# Side-chain recognition at the surface of a DUF3224 protein

The target is a DUF3224 domain-containing protein, and the sequence shown may be only one domain of it.

Target: MRATGTFVVKAFVPTGLEPDPVVPTGLPVSVATMEKHFEGEVAGRSATVFTAAYDESAGAGTYVAMESFEGTLRGRAGAFNFVHSATTSGSDRTAAFFTVVPSSGTGELAGISGTGGIAVDADGTHRVWFEYELEAAR

Starting minibinder, 92 residues: GEDEEDEEDEEDEELVAELEEVFKGVNPDTISRRFPDAPGASFVQVYRFFLKHASREKKRELLRMLRSGDADPEEIVDFVWEFIDKMMDQFA

Predicted starting complex, target first:
Amino acid sequence: MRATGTFVVKAFVPTGLEPDPVVPTGLPVSVATMEKHFEGEVAGRSATVFTAAYDESAGAGTYVAMESFEGTLRGRAGAFNFVHSATTSGSDRTAAFFTVVPSSGTGELAGISGTGGIAVDADGTHRVWFEYELEAAR
Amino acid sequence: GEDEEDEEDEEDEELVAELEEVFKGVNPDTISRRFPDAPGASFVQVYRFFLKHASREKKRELLRMLRSGDADPEEIVDFVWEFIDKMMDQFA
């Protein structure tokens, strides 16, 4: 099954979280939280834990985002987690993954598994898609 | 080169120190307007995120804006958030 949508970021909150001990590297690391709102075949909201090693001067970095989604996929109501990451050296996205976290589905989305992705259109629109299966109850 | 890397590190440290000094005069309430309904990133958290991740060129421009006195608070907020929006276009 495939579901597509668009989203906007409604909150971005840097946390100031630092590991203990701090280990300096060639790229600074931060943690932030986000709230996203989704429209389309993906409709609802998510809360995101976002971390990145990134420096704009280097033009490079890697992020990881763990999201908790609540809403509907093609009219099926529930919640689930998904995780995604990508590496950039400018305008590219490499080493990317996007995964539905197994066992995270609730409601009509219980047993959800799959993959997906995100992209940004030339006009700045943020897109999301899921390619997912609903495992039959055992 | 190694000499270029050392010079860039020293310049970045100087820019951050200058921006932190100038920051003491900025009203923290001006930053919350980017997401008026969200539980708040403080201005400090957003500003520190910018200082940590933004380019030297952006740090120099922000310092110029703050020292000139010509930029209003909304322009400062928009400049900082423009970096974050562009970063999110690359990542999230």
């Amino acid at each position: 099954m495939r579901a597509t949508g668009t989203f906007v970021v409604k909150a971005f909150v840097p946390t100031g979280l630092e590991p203990d001990p701090v280990v300096p590297t060639g790229l600074p690391v931060s943690v932030a939280t986000m709230e996203k709102h989704f429209e389309g075949e993906v409709a609802g909201r998510s809360a995101t834990v976002f971390t990145a090693a990134y420096d704009e001067s280097a033009g490079a970095g890697t992020y990881v985002a763990m999201e908790s989604f609540e809403g509907t996929l093609r009219g099926r109501a529930g919640a689930f987690n998904f995780v995604h990451s990508a590496t950039t050296s400018g305008s590219d996205r490499t080493a990317a993954f996007f995964t539905v976290v197994p066992s995270s589905g609730t409601g009509e989305l219980a047993g959800i598994s799959g993959t997906g992705g995100i992209a940004v259109d030339a006009d700045g629109t943020h897109r999301v898609w899921f390619e997912y299966e609903l495992e039959a109850a055992r | 080169g190694e000499d270029e890397e050392d010079e860039e590190d020293e310049e970045d440290e100087e820019l951050v120190a200058e921006l932190e000094e100038v920051f003491k005069g900025v009203n923290p309430d001006t930053i919350s307007r980017r997401f008026p309904d969200a539980p708040g990133a403080s201005f400090v958290q957003v500003y520190r995120f910018f200082l940590k991740h933004a380019s030297r060129e952006k740090k120099r421009e922000l310092l110029r804006m703050l020292r000139s006195g010509d930029a209003d608070p909304e322009e400062i907020v928009d400049f900082v958030w423009e970096f974050i929006d562009k970063m999110m276009d690359q990542f999230a």

The site is largely a β-strand surface, bearing target Phe12, Pro14, Ser30, Phe50, Tyr54 and Tyr63, with Glu18 and Glu56 on neighboring loops. All structures here are computed models, and all binding outcomes are predictions rather than measurements. Each mutant alters the binder and is compared with the reference, the best design so far.

## 1. Lys52 to Arg, Phe91 to Tyr

Lys52 forms a salt bridge with target Glu18, while Phe91 packs among target Phe50, Tyr54, Gly61, Tyr63 and Thr88. The mutant is predicted to bind more weakly. Arg52 preserves the lysine's contacts, but Tyr91 packs only against Phe50 and Tyr63, making it the likelier cause.

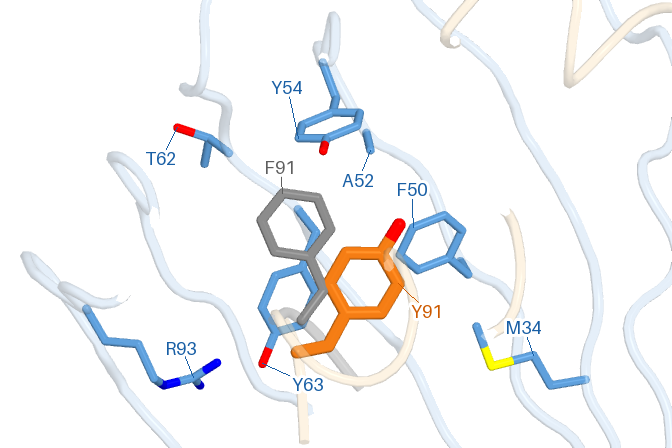
Phe91 to Tyr near target Phe50, Tyr54 and Tyr63, with the old side chain gray, the new one orange and target residues blue. Each close-up shows one of several predicted models, with close polar atoms joined by dashes; a bond that most other predictions lack is treated as absent in the text.

## 2. Ala54 to Arg, Met88 to Ser

Ala54 grazes target Asp55 and Glu56, and Met88 rests on target Phe12 and Met34. This mutant scores far below the reference, and no reliable complex emerges. Small, polar serine probably cannot replace methionine's hydrophobic packing, although the bulky arginine may also interfere.

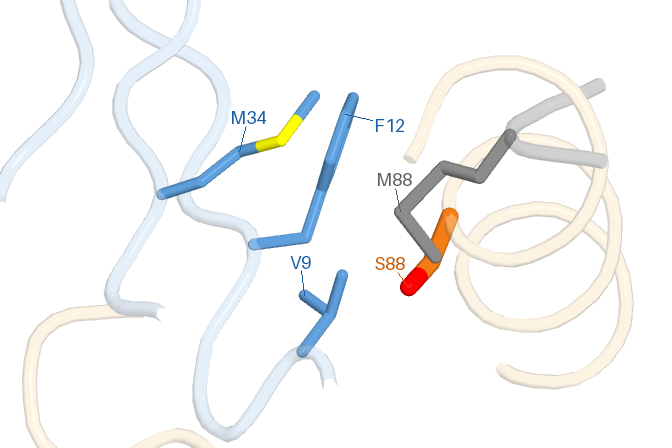
Met88 to Ser, with target Val9, Phe12 and Met34.

## 3. Phe35 to Tyr

Phe35, in a loop, lies against target Lys10. Predicted binding is essentially unchanged. Tyr35 also reaches target Ala11, while binder Gln45 stops packing on target Pro14. This peripheral position seems to have room for a hydroxyl.

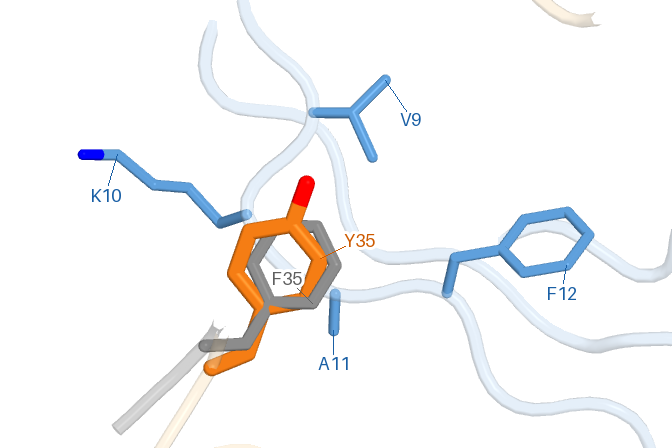
Phe35 to Tyr beside target Lys10 and Ala11.

## 4. Gly40 to Glu

Gly40 only brushes target Val13. The mutant scores about level with the reference. Glu40 finds no lasting partner, so its charge presumably stays in solvent.

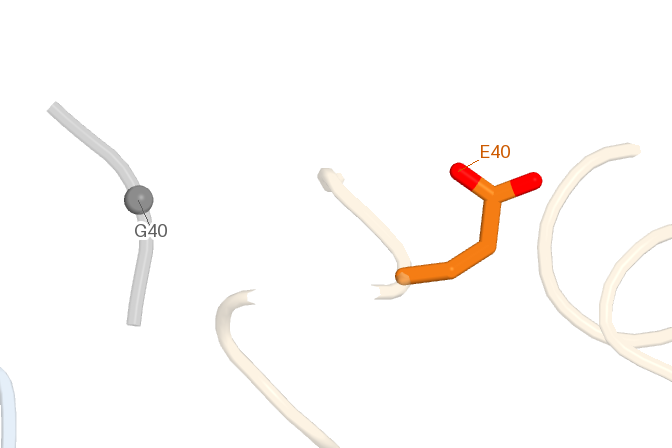
Gly40 to Glu, with the old binder overlaid on the new pose and no target residue close enough to draw.

## 5. Met87 to Lys

Met87 packs against target Phe12 and Tyr54. Predicted binding is sharply reduced, and the binder has no dependable placement. Lysine is similarly long and flexible, but its charged tip is probably costly to bury here.

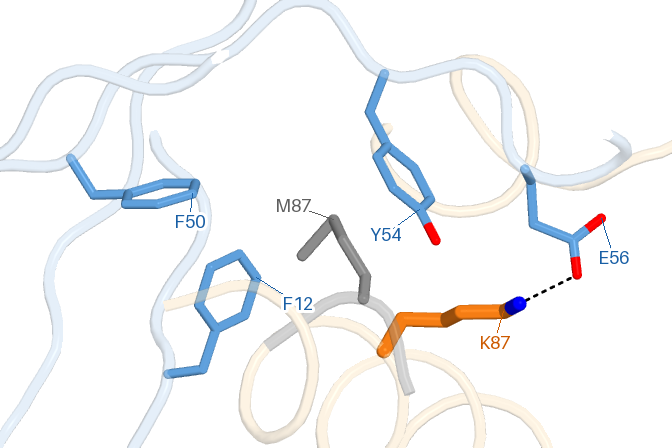
Met87 to Lys, with target Phe12, Phe50 and Tyr54.

## 6. Ile84 to Thr

Ile84 also leans on target Phe12. The mutant is a poorer predicted binder. Thr84 still touches the ring, but this smaller, more polar side chain likely covers it less effectively.

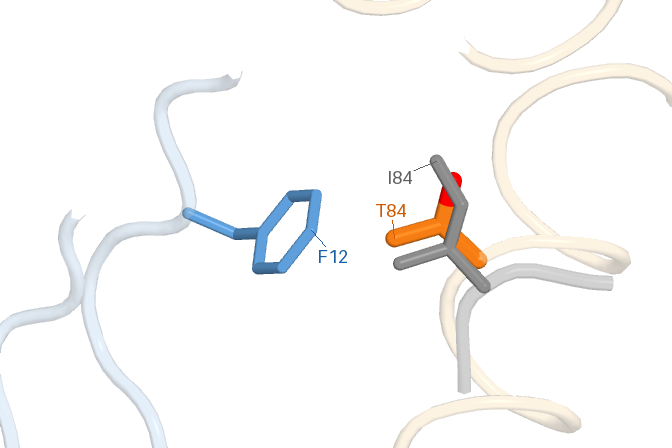
Ile84 to Thr beside target Phe12.

## 7. Arg56 to Val, Leu62 to Met

Arg56 skims target Ser57, and Leu62 has no consistent target contact. The mutant is predicted to bind more tightly and becomes the reference, so both mutations carry forward.

The Val56 backbone hydrogen-bonds to Ser57, while Met62 stays off the interface. Binder Gln90, Phe91 and Ala92 gain packing on target Tyr54, Thr62 and Ala119, respectively, though Phe91 loses its backbone bond to target Tyr63. The helices may seat better, but neither mutation can be credited alone.

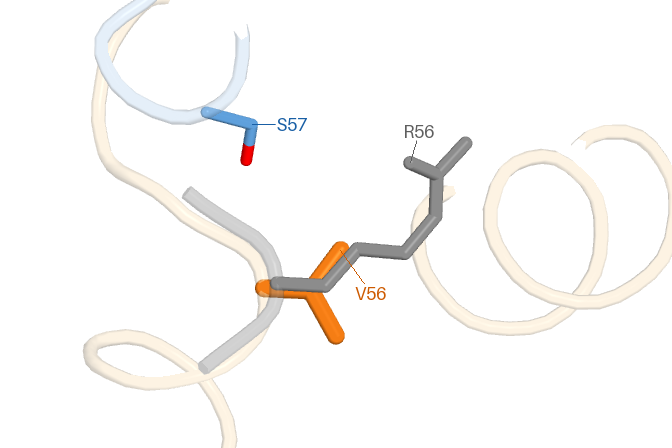
Arg56 to Val beside target Ser57.

## 8. Phe83 to Met

Phe83 contacts target Tyr54 and Glu56. Predicted binding holds steady, and the reference stays. Met83 retains only Glu56, while binder Phe35 gains target Val9 and Phe12. An aromatic ring appears dispensable at position 83.

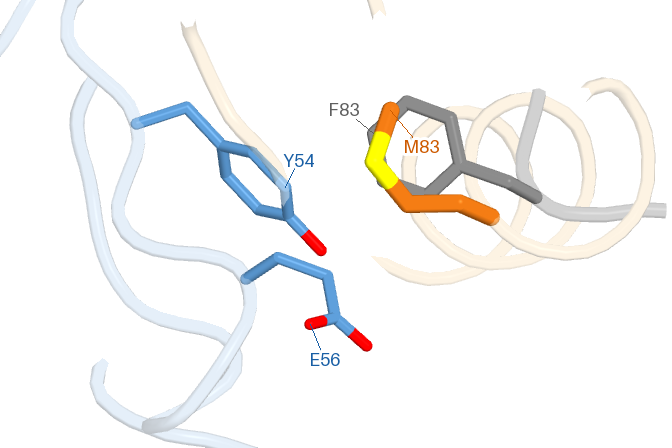
Phe83 to Met near target Tyr54 and Glu56.

## 9. Phe49 to Ala, His53 to Phe

Phe49 covers target Phe12, Pro14 and Ser30. His53 packs along target Pro28, Val29 and Ser30, and hydrogen-bonds to Ser30 and the backbone of target Tyr54 and Glu56. The mutant is a much poorer predicted binder, with no trustworthy pose. Alanine removes a large nonpolar surface and phenylalanine lacks histidine's polar nitrogens, so either could be responsible.

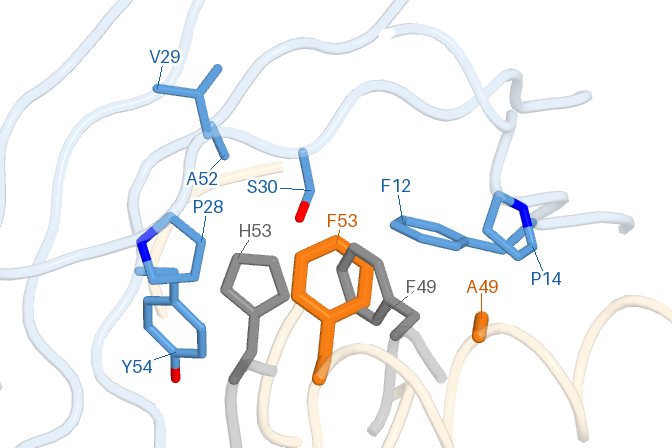
Phe49 to Ala and His53 to Phe, with target Phe12, Pro14, Pro28 and Ser30.

## 10. Gln90 to His, Phe91 to Tyr

Gln90 hydrogen-bonds to target Tyr54 and the backbone of target Gly59 and Gly90. Phe91 occupies its pocket, now including target Ala52 and Thr62. The pair scores below the reference.

His90 packs on Tyr54 without the hydrogen bond, while Tyr91 keeps the packing and adds bonds to the target backbone. These gains may not offset the hydrogen bonds lost at binder Gln90 and His53.

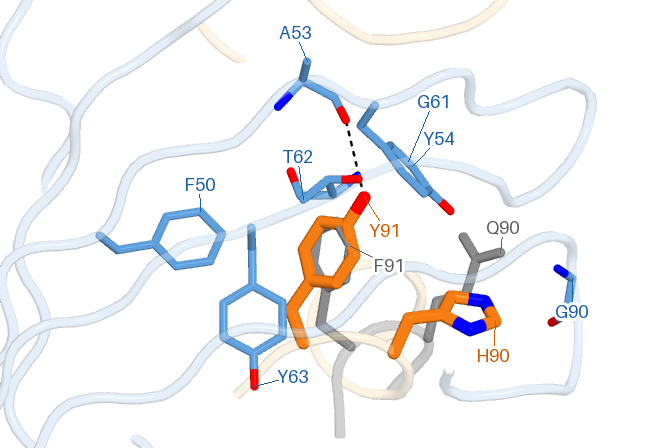
Gln90 to His and Phe91 to Tyr among target Phe50, Tyr54, Tyr63 and Gly90.

## 11. His53 to Tyr

His53 bonds to target Ser30 and the backbone of target Tyr54 and Glu56. With tyrosine, predicted binding is reduced. Tyr53 bonds instead to the backbone of target Ser30 and Ala52, and binder Phe83 loses target Tyr54. The longer ring probably cannot reproduce histidine's hydrogen-bond geometry.

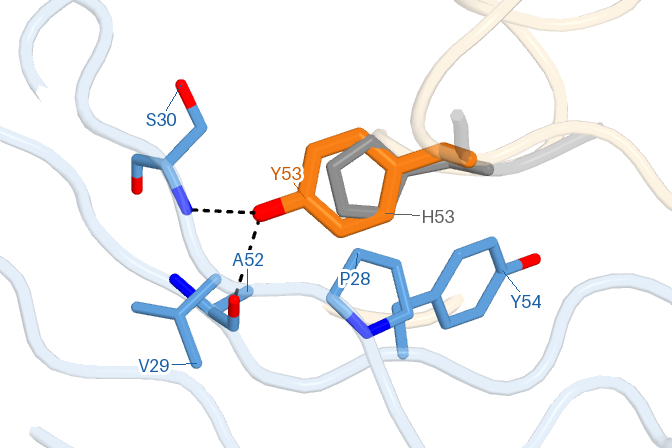
His53 to Tyr near target Pro28, Ser30, Ala52 and Tyr54.

## 12. Phe91 to Tyr

Phe91, enclosed by target residues including Phe50, Tyr54 and Tyr63, now changes alone. The mutant is predicted to bind more weakly. Tyr91 bonds to the backbone of target Gly61 but loses target Ala52 and Thr62. Taken with mutants 1 and 10, this suggests that new hydrogen bonds do not repay the cost of burying a hydroxyl here.

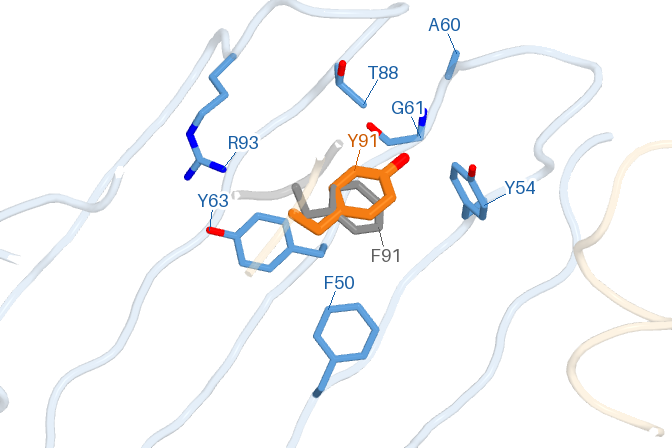
Phe91 to Tyr among target Phe50, Tyr54, Gly61 and Tyr63.

## 13. Phe83 to Tyr, Ile84 to Phe

Phe83 lies on target Tyr54 and Glu56, and Ile84 on target Phe12. Predicted binding falls steeply. Tyr83 keeps its partners, and Phe84 extends to target Ala32 and Phe50. However, binder Val46, Phe49 and His53 lose interactions with target Pro14, Phe12 and Ser30, respectively. The added bulk, perhaps chiefly at position 84, may displace their helix.

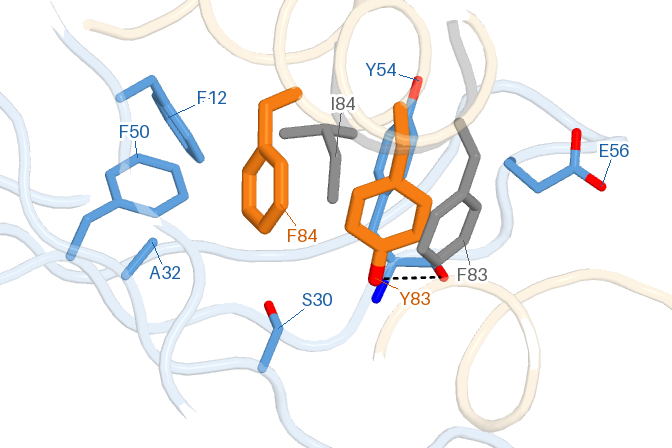
Phe83 to Tyr and Ile84 to Phe near target Phe12, Phe50 and Tyr54, with the old binder overlaid on the new pose.

## 14. His53 to Arg

His53 links the target's Pro28–Ser30 stretch with its Tyr54 and Glu56 backbone. The mutant scores far below the reference. Arg53 still bonds to Ser30 but gives up the Tyr54 and Glu56 links, and binder Lys52 loses target Pro28 and Val29. Like tyrosine, arginine seems too long for this niche.

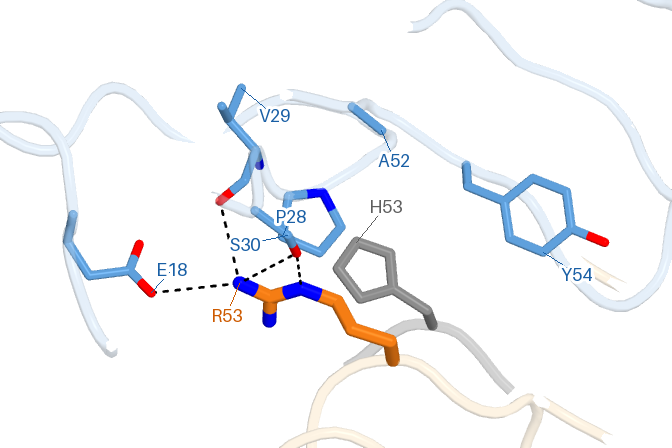
His53 to Arg near target Pro28, Val29, Ser30 and Tyr54.

## 15. Pro39 to Gly

Pro39, in a loop, makes only glancing contact with target Val13. Predicted binding is improved, and this mutant becomes the reference. Gly39 forms a backbone-to-backbone hydrogen bond with target Phe12. Glycine has the amide hydrogen that proline lacks and far more conformational freedom, either of which could help the loop meet the strand.

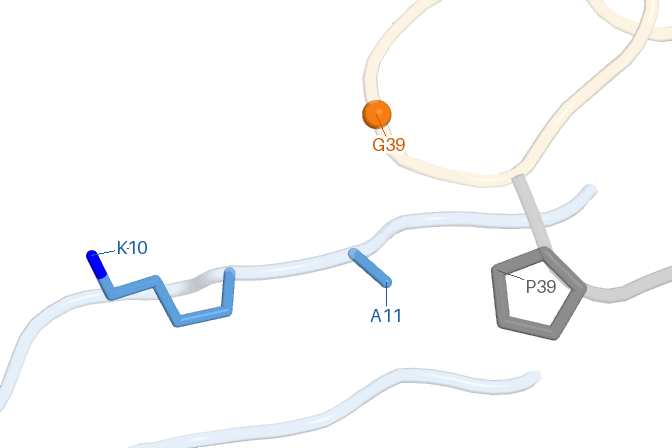
Pro39 to Gly near target Lys10 and Ala11, with the old binder overlaid on the new pose.

## 16. Phe91 to Leu, Ala92 to Gln

Phe91 fills its pocket, and terminal Ala92 packs on target Ile118, Ala119 and Val120. The mutant is a poorer predicted binder. Leu91 packs only on target Tyr54, Gly61 and Tyr63. Gln92 bonds to target Lys36 and reaches target Phe50, but leaves Ala119 and Val120. Leucine may underfill the pocket, though its effect cannot be separated from glutamine's.

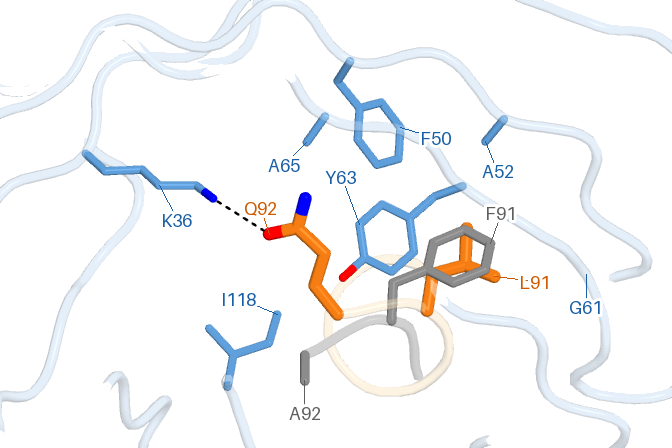
Phe91 to Leu and Ala92 to Gln near target Lys36, Phe50, Tyr63 and Ile118.

## What the target asks of a binder

The best design is mutant 15, combining Pro39 to Gly, Arg56 to Val and Leu62 to Met. It scores far above the starting design, with a confidently modeled interface.

Final sequence: GEDEEDEEDEEDEELVAELEEVFKGVNPDTISRRFPDAGGASFVQVYRFFLKHASVEKKREMLRMLRSGDADPEEIVDFVWEFIDKMMDQFA

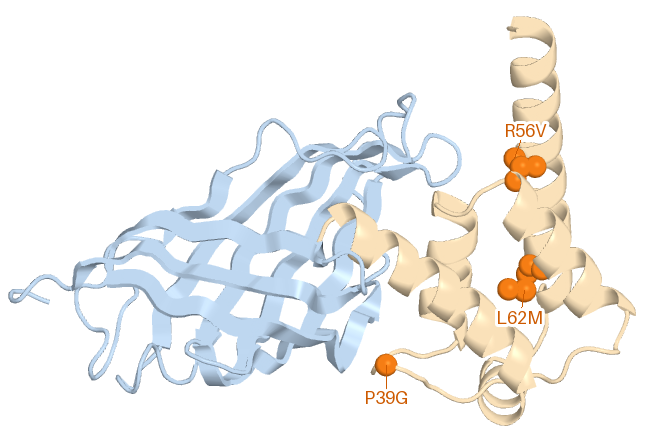
The final complex, with the target pale blue, the binder pale orange and side chains that differ from the start as orange spheres.

The predictions favor a close-fitting nonpolar cover for target Phe12, supplied by binder Phe49, Trp81, Ile84, Met87 and Met88. They favor phenylalanine at binder position 91, among target Phe50, Tyr54 and Tyr63, and compact histidine at 53, beside target Ser30. At the margins, binder Gly39 and Val56 make backbone hydrogen bonds, Lys52 pairs with target Glu18, and Lys58 and Lys86 pair with target Glu56.

Binder positions 35, 40 and 83 tolerate some change. The models argue against charge at 87, a small polar residue at 84, a hydroxyl on the ring at 91 and longer side chains at 53. Paired mutations also suggest avoiding shrinkage at 49, 88 or 91 and extra bulk at 84.